# Shaping an antibody against a DUF397 protein

The surface covered by this antibody Fv consisted mainly of two helical stretches and an adjoining loop on a DUF397 domain-containing protein from an unclassified Arthrobacter. All structures and binding outcomes described here were computed, and none was tested by experiment.

Target sequence: MIPKTVSELQYQIAQTRISPASYSIGEFGDDRSCIVQAPDGDWETFNGERGKKLDLRRWDDEGDACVFFVGTLWAQTMQLLHKDNL

Starting design: VH: EVQLVESGGALVQPGRSLRLSCAASGFTLSDYTNHWVRQAPGKGLEWVSGILADGSLKGYADSVKGRFTISRDNAKNSLYLQVNSLRAEDTALYYCVKELTYKTSTKNQVSEDEYWGQGTLVTVSS VL: DIVMTQFPLSLPVTPGEPASISCRSSQSLPKLLGLNLLDWYLQKPGQSPQLLIYLVSKRASGVPDRFSGSGSGTDFTLKISRVEAEDVGVYYCMQLVFPITFGQGTRLEIK

Co-folded model of the target and the binder:
Amino acid sequence: MIPKTVSELQYQIAQTRISPASYSIGEFGDDRSCIVQAPDGDWETFNGERGKKLDLRRWDDEGDACVFFVGTLWAQTMQLLHKDNL
Amino acid sequence: EVQLVESGGALVQPGRSLRLSCAASGFTLSDYTNHWVRQAPGKGLEWVSGILADGSLKGYADSVKGRFTISRDNAKNSLYLQVNSLRAEDTALYYCVKELTYKTSTKNQVSEDEYWGQGTLVTVSS
Amino acid sequence: DIVMTQFPLSLPVTPGEPASISCRSSQSLPKLLGLNLLDWYLQKPGQSPQLLIYLVSKRASGVPDRFSGSGSGTDFTLKISRVEAEDVGVYYCMQLVFPITFGQGTRLEIK
């Protein structure tokens, strides 16, 4: 099931083979996909780069942020796995 | 060069304890999920324990729960298995394993190979 | 715990012929983030196990394309299109959701 909270997201993603160097949950991380909660309570998804948030999207619903975040990592992973098998 | 070197296996009596170690070089151990897998002489593979890359979850096979403890020292780039209350059925070659992973980003997407050590032998005999 | 059952347990094969190894789980394997975590390993005589197939069907680095994996739910298959002498060893399936469990192994031998 696609996680709807960052707690469940962390539980599931850590058991995949997606390296933790590829993502950051709950805090900013350079060179990776990030999902964090802003001070105003909204959720943010972005790619960290040199201290900046690239492709920033804001979400008022935690579940929607989680679904988008998972979709991003899934697409990147499938591109890699597809390329490795061609 | 990636290496995993297990140590700490010995011949011991039932009820005793050992600490198995796995020294990693050529990569940062905490970037990966790591496992202990054992193989009794002439038998198949049995997963013993695992620790997720961020250390948030540790898992154990039912046969070792309450007796074995996995841990990791990131400063020493090492994985450990404390094996207590050893039984004859714990006799096995114990492998340290670095799990295959996928690094993904908008600019770079690579897979990184899985590695196994050569194992350290634990023999539990009266 | 998820029990992984392999069959056959012993598989004598003539070189050049195909081989097929089945692995059945006691319950449908969970998908984490939509990923079905099922691997295949080969342990050649006197060696540590090596990963052959991950995510049901993806070949690990350096694995020849004569190896393929398939399956879903509870039934998974490893196929070798043309067995070579170097393929001798014991094959294991493994599911990766904690607690991780292996099949009991299939010994492939040249007859």

Binder residues carry the prefix VH or VL, and residues without a prefix belong to the target. Numbering is sequential along each chain and follows no antibody scheme.

At the start, CDR-H3 ran along the target loop from R17 to S19 and reached the helix bearing Q76, T77 and L80. CDR-L1 lay against Q12, I13 and V70, while CDR-L2 met L81. Each variant was built on, and compared with, the best design so far, called the current lead.

## The light chain and the tip of CDR-H3

The first replacement, VL L37Q, changed a CDR-L1 leucine that only grazed Q15 and T16. Following it, the binder was predicted to bind more tightly, and this variant became the current lead. The glutamine itself hardly reached W74, but VL L55 moved its packing from L81 to W74, so the benefit may have been indirect.

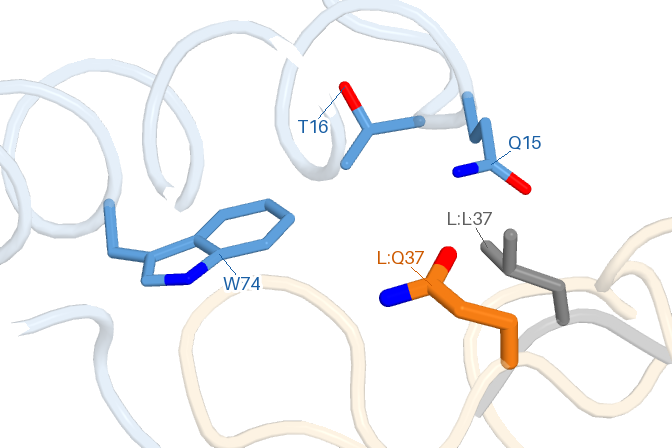
VL L37Q near Q15, T16 and W74, with the old side chain in gray, the new one in orange and target residues in blue. The close-ups each come from a single predicted structure, whose polar contacts are dashed; the text follows the consensus of the predictions, so the two can differ.

VH T106L altered a CDR-H3 threonine in faint contact with N47 and Q76. There was reason to expect neither stronger nor weaker binding, and the current lead stood. Leucine rested against N47, a polar partner that probably offered little hydrophobic reward.

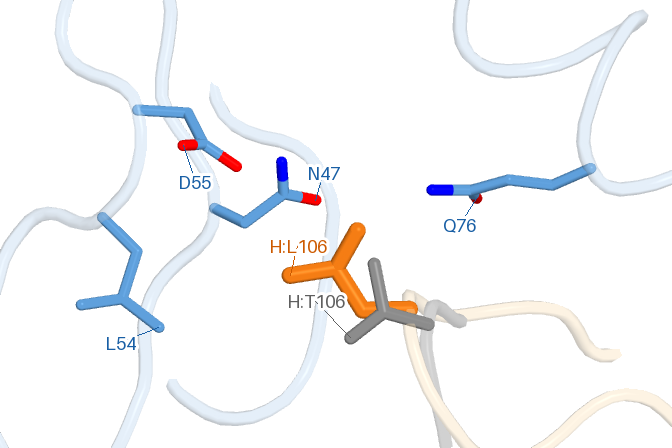
VH T106L with target residues N47, L54, D55 and Q76.

VL Y54I replaced a framework tyrosine that lay against R17 and L81. Swapped into the current lead, it greatly boosted predicted binding and was carried forward. Isoleucine kept L81 and left R17. In CDR-H3, VH T104 gained a hydrogen bond to S22, VH T106 paired backbones with target D31, and VH K107 packed against that aspartate, while VH Q109 left L80. Removing the bulky ring may have let CDR-H3 settle more favorably.

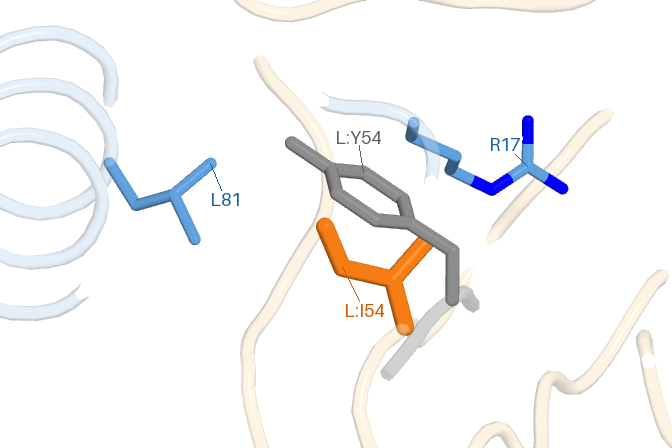
VL Y54I beside target residues R17 and L81.

VH S105T added a methyl group to a CDR-H3 serine that brushed A21, S22 and target D31. Afterward, the binder was expected to hold about as tightly as the current lead, and serine stayed. Threonine packed against A21, perhaps offsetting the loss of a salt bridge between VH K107 and target D31.

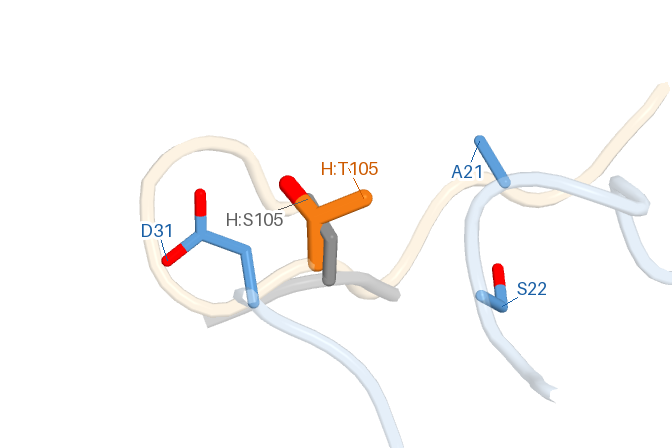
VH S105T near target residues A21, S22 and D31.

## The heavy chain along the target loop

One variant combined VH L100P and VH S111T in CDR-H3. The leucine had packed against R17 and bonded to it through its backbone, while the serine had hydrogen-bonded to D84. There was reason to expect weaker binding from the pair, and both were dropped. Proline still touched R17 but lost the backbone bond, and R17 traded its salt bridge with VH E114 for one with VH E99. Threonine kept the D84 bond and added contact with L80. The rigid proline was the likelier cause, although neither replacement was tested alone.

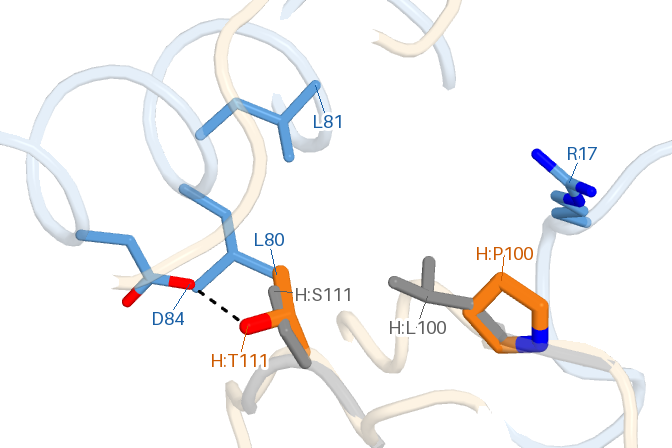
VH L100P and VH S111T with target residues R17, L80, L81 and D84.

VH Y102K replaced a CDR-H3 tyrosine that lay against R17, T77 and L81, paired backbones with R17 and S19, and made a backbone bond to S22. Placed in the current lead, it severely impaired modelled binding and was rejected. Lysine touched T77 and L80 and kept the S22 bond, but the backbone pairing vanished, as did backbone bonds from VH L100 and VH T104. The ring probably held this stretch in register with the target loop.

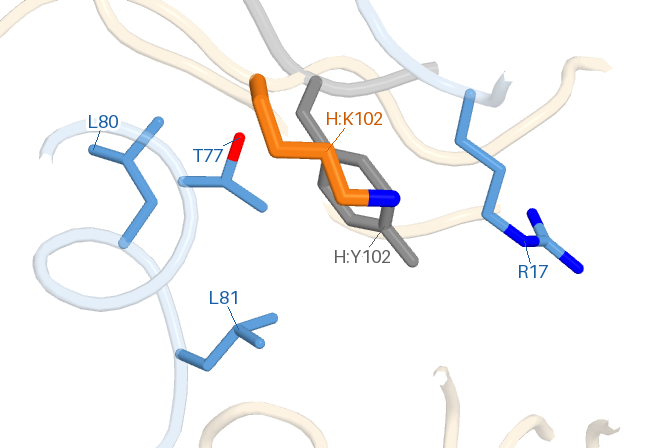
VH Y102K among target residues R17, T77, L80 and L81.

VH T106R revisited the threonine that now packed against target D31 and bonded to its backbone. Following this replacement, predicted binding was about the same, so it was not adopted. Arginine lay against N47 and formed salt bridges with E49 and D55, while VH K107 turned from target D31 to E49. One polar network apparently substituted for another of similar worth.

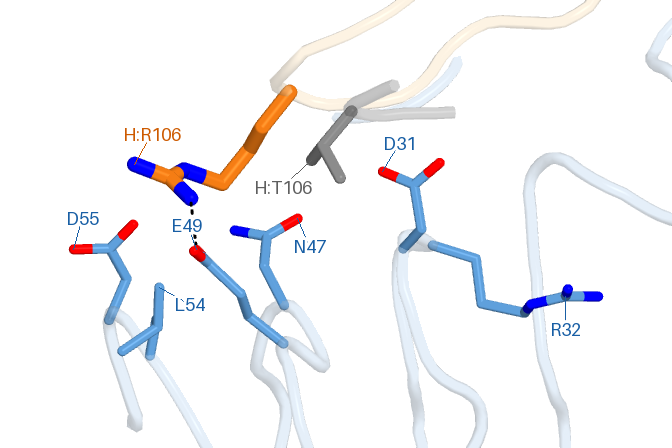
VH T106R with target residues D31, R32, N47, E49, L54 and D55.

VH T101A trimmed a CDR-H3 threonine that rested on S19. The calculations suggested neither stronger nor weaker binding, and threonine was retained. Alanine only skimmed R17 and S19, and VH L100 lost its backbone bond to R17, suggesting that neither this bond nor the threonine's packing was essential.

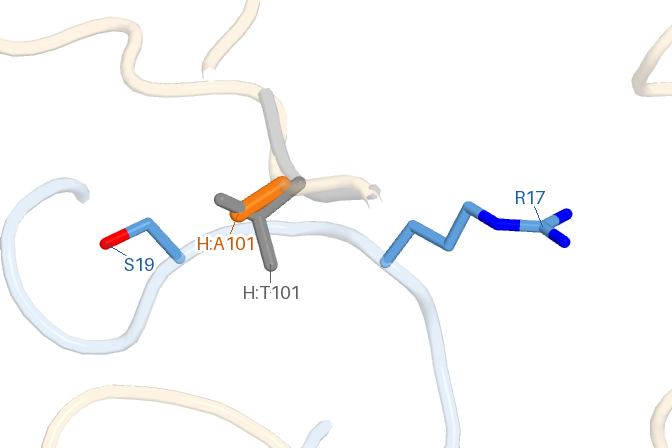
VH T101A beside target residues R17 and S19.

VH L100R put a positive charge in place of the leucine that packed against R17 and bonded to it. In the current lead, it sharply reduced predicted binding and was discarded. No reliable bound arrangement emerged, so its contacts could not be read. A long, charged side chain may have fitted poorly in the leucine's space, especially beside another arginine.

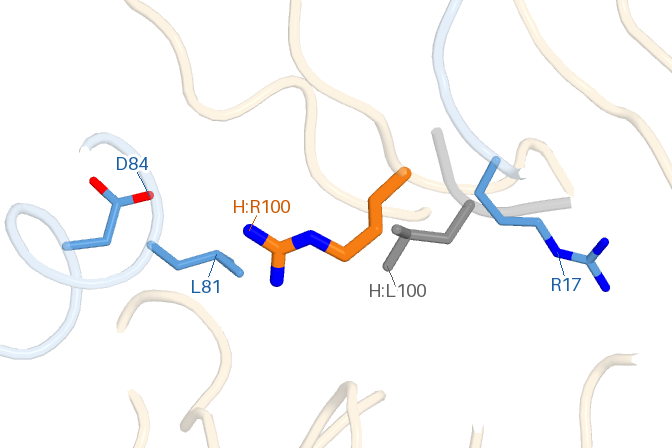
VH L100R with target residues R17, L81 and D84.

VH D31T changed a CDR-H1 aspartate that scarcely reached P20. With it, the binder was predicted to bind about as tightly as before, and the current lead remained. Threonine found no lasting contact, as suited a peripheral position. Elsewhere, the salt bridge from VH K107 to target D31 disappeared without evident cost.

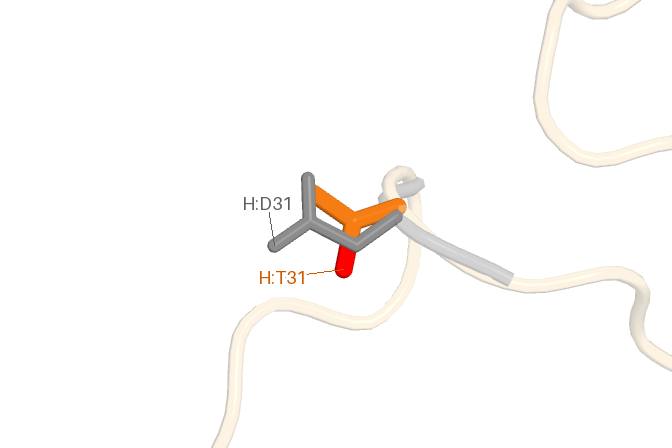
VH D31T, with no target residue close enough to be drawn.

VH T104L replaced a CDR-H3 threonine that hydrogen-bonded to S22 and Q76 and packed against the latter. There was reason to expect little change in binding, and the variant was set aside. Leucine kept the backbone bond to S22 and nestled among I18, S22, L73 and Q76. This added packing seemingly balanced the loss of the hydroxyl's bonds and of nearby contacts with target D31.

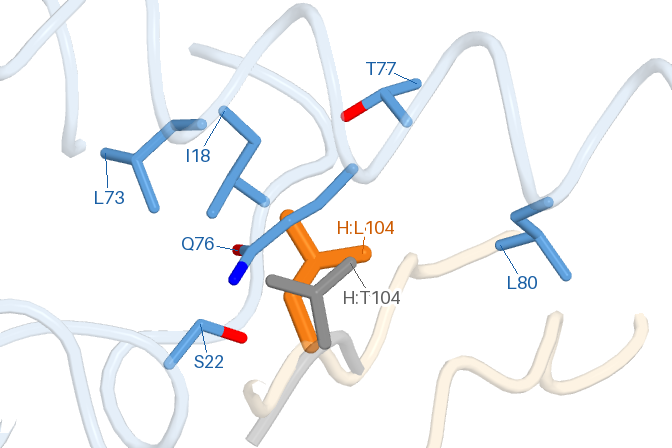
VH T104L among target residues I18, S22, L73, Q76, T77 and L80.

VH K103I and VH S111I were made together in CDR-H3, where the lysine had rested on S19 and A21 and the serine had bonded to D84. Swapped into the current lead, the pair boosted predicted binding, and both were kept. VH I103 touched only S19, VH I111 lay across L80, L81 and D84, and VH Y102 shifted from L81 to W74. Covering the helix's leucines was a plausible source of the gain, but the credit could not be assigned to either replacement.

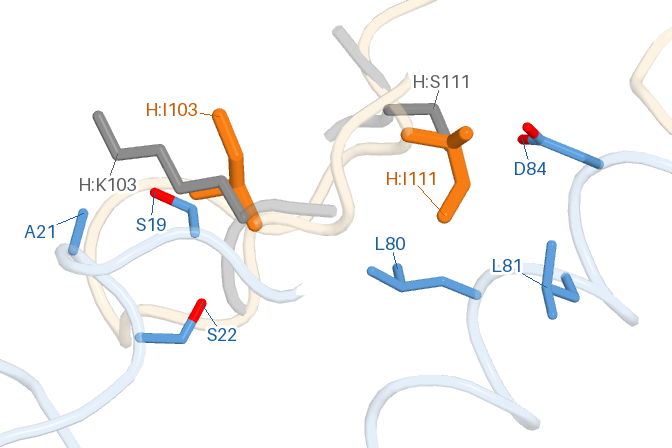
VH K103I and VH S111I with target residues S19, A21, S22, L80, L81 and D84.

VH L100D placed an acid where leucine had packed against R17 and made a backbone bond to it. Following this replacement, the binder was predicted to bind far less tightly, and leucine stayed. Aspartate touched R17 and formed a salt bridge with it, but VH E114 lost its own bridge, and VH Y102 left I18 and W74 for L81. Taken with the proline and arginine variants, this suggested that the site needed leucine's shape and nonpolar character more than a charge of either sign.

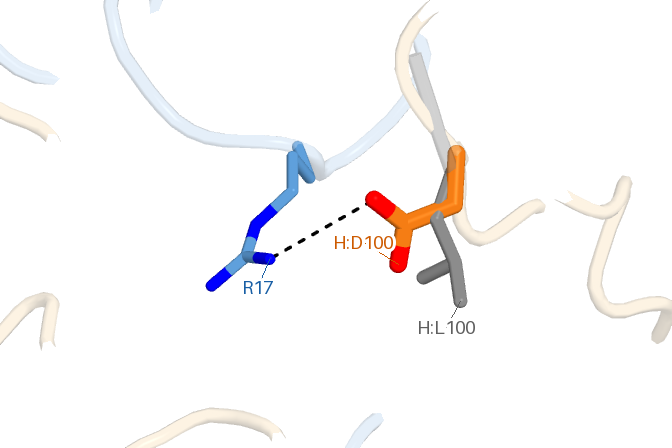
VH L100D beside target residue R17.

## The light-chain loops and the base of CDR-H3

VL G34V gave a side chain to a CDR-L1 glycine that lightly touched M1 and I2. There was reason to expect weaker binding, and glycine was retained. Valine reached W74, but VL K58 lost contact with M78. Glycine permits backbone angles that valine resists, so the loop may have become strained, although the contacts alone did not establish this.

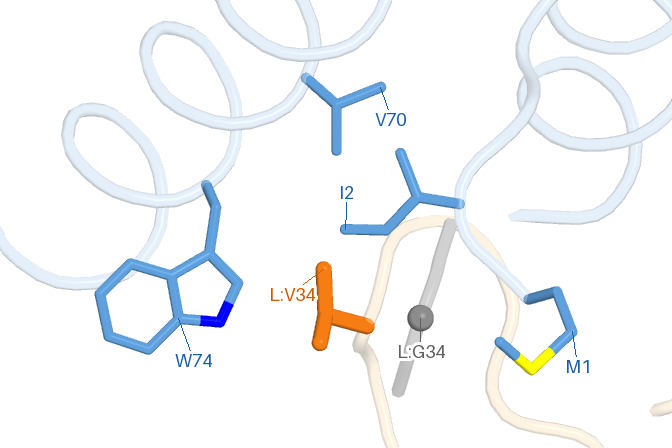
VL G34V near target residues M1, I2, V70 and W74.

VL L32G removed a CDR-L1 side chain that lay across Q12, Q15 and T16. Introduced into the current lead, it left computed binding essentially unaltered and was not kept. Glycine made only glancing contacts, but VL L33 gained packing against Q12, and VL Q37 engaged Q15 and T16. These neighbors probably compensated.

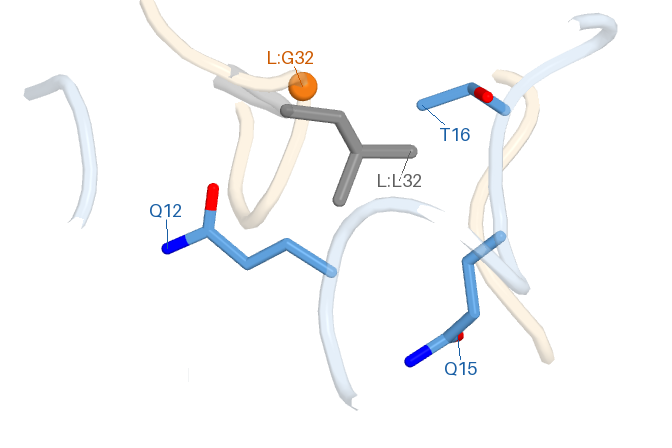
VL L32G beside target residues Q12, Q15 and T16.

VL R59N changed a CDR-L2 arginine whose backbone hydrogen-bonded to N85. Afterward, the binder was expected to bind about as tightly, and the current lead stood. Asparagine made the same backbone bond, which likely explained why the side chain mattered little.

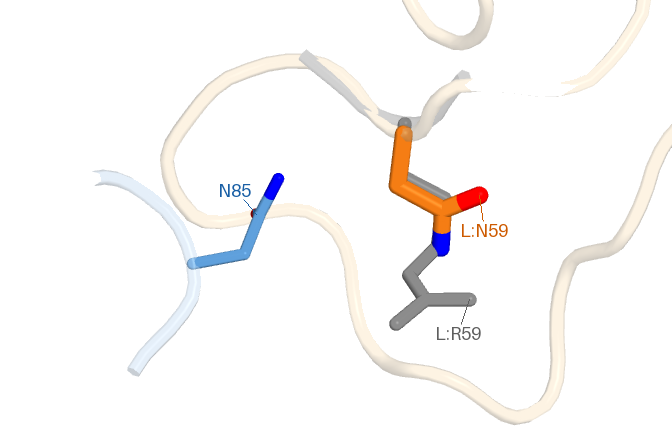
VL R59N beside target residue N85.

VL L33W enlarged a CDR-L1 leucine seated among P3, I13, T16, V70 and W74, with backbone bonds to Q12 and W74. The predictions pointed to much weaker binding, and the variant was rejected. Tryptophan reached L9, I18 and L73 but gave up packing against P3, T16 and W74. Meanwhile VH Y102 lost its S22 bond and W74 contact, and VH L100 lost its bond to R17. The large ring may have made room for itself at the expense of CDR-H3.

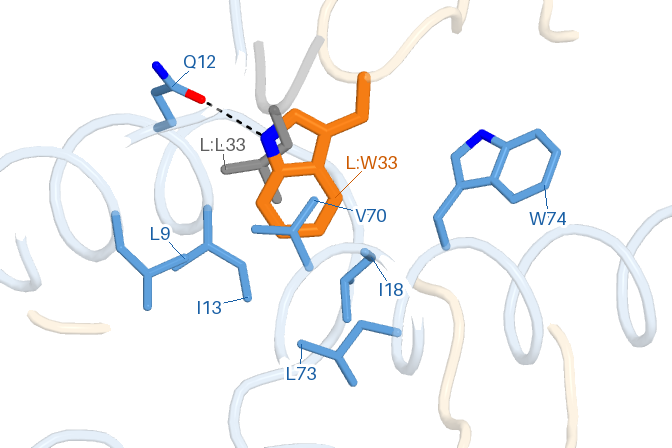
VL L33W among target residues L9, Q12, I13, I18, V70, L73 and W74.

VH E99D shortened an acid at the base of CDR-H3 that leaned on R17. Swapped into the current lead, it did not appreciably alter predicted binding and was not adopted. Aspartate formed a salt bridge with R17 as VH E114 lost its bridge and VH L100 its backbone bond, apparently an even exchange.

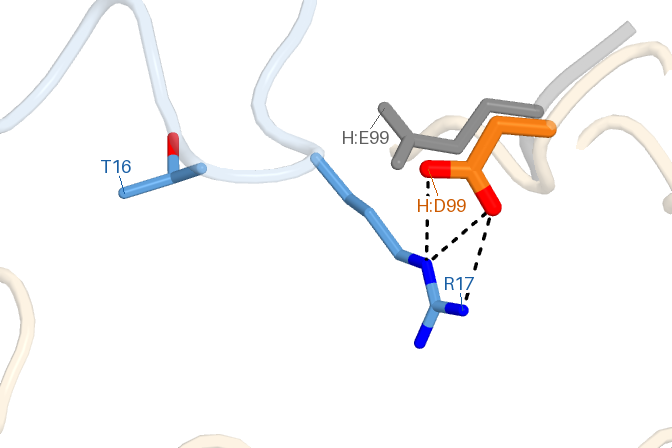
VH E99D near target residues T16 and R17.

## The whole interface

The best design carried VL L37Q, VL Y54I, VH K103I and VH S111I. It was predicted to bind far better than the starting design, and its interface was modelled with confidence.

Final design: VH: EVQLVESGGALVQPGRSLRLSCAASGFTLSDYTNHWVRQAPGKGLEWVSGILADGSLKGYADSVKGRFTISRDNAKNSLYLQVNSLRAEDTALYYCVKELTYITSTKNQVIEDEYWGQGTLVTVSS VL: DIVMTQFPLSLPVTPGEPASISCRSSQSLPKLLGLNQLDWYLQKPGQSPQLLIILVSKRASGVPDRFSGSGSGTDFTLKISRVEAEDVGVYYCMQLVFPITFGQGTRLEIK

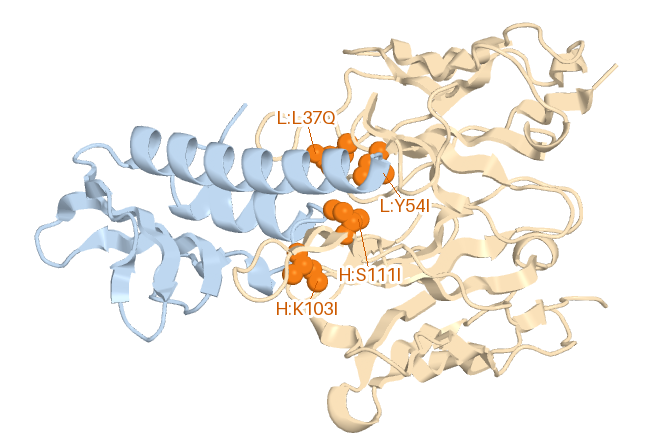
The final complex, with the target in pale blue, the binder in pale orange and side chains that differ from the start as orange spheres.

The predictions favored a binder organized around R17 and the hydrophobic surface near W74. They preferred tyrosine at VH 102, with its backbone paired to the target loop, and leucine at VH 100, while the acids VH E114 and VL D39 supplied salt bridges to R17. In CDR-L1, they favored a leucine-sized side chain at VL 33, glycine at VL 34 and polar glutamine at VL 37. Near L81, isoleucine was preferred to tyrosine at VL 54, and isoleucines at VH 103 and VH 111 were favored as a pair.

The tip of CDR-H3, from VH 104 to VH 106, tolerated the replacements tried without rewarding them, as did VH 31, VH 99, VH 101, VL 32 and VL 59. The predictions argued against a charge, and possibly proline, at VH 100, lysine at VH 102, tryptophan at VL 33 and valine at VL 34. New salt bridges or extra packing brought no predicted benefit when they disturbed the fit of CDR-H3 along the target loop.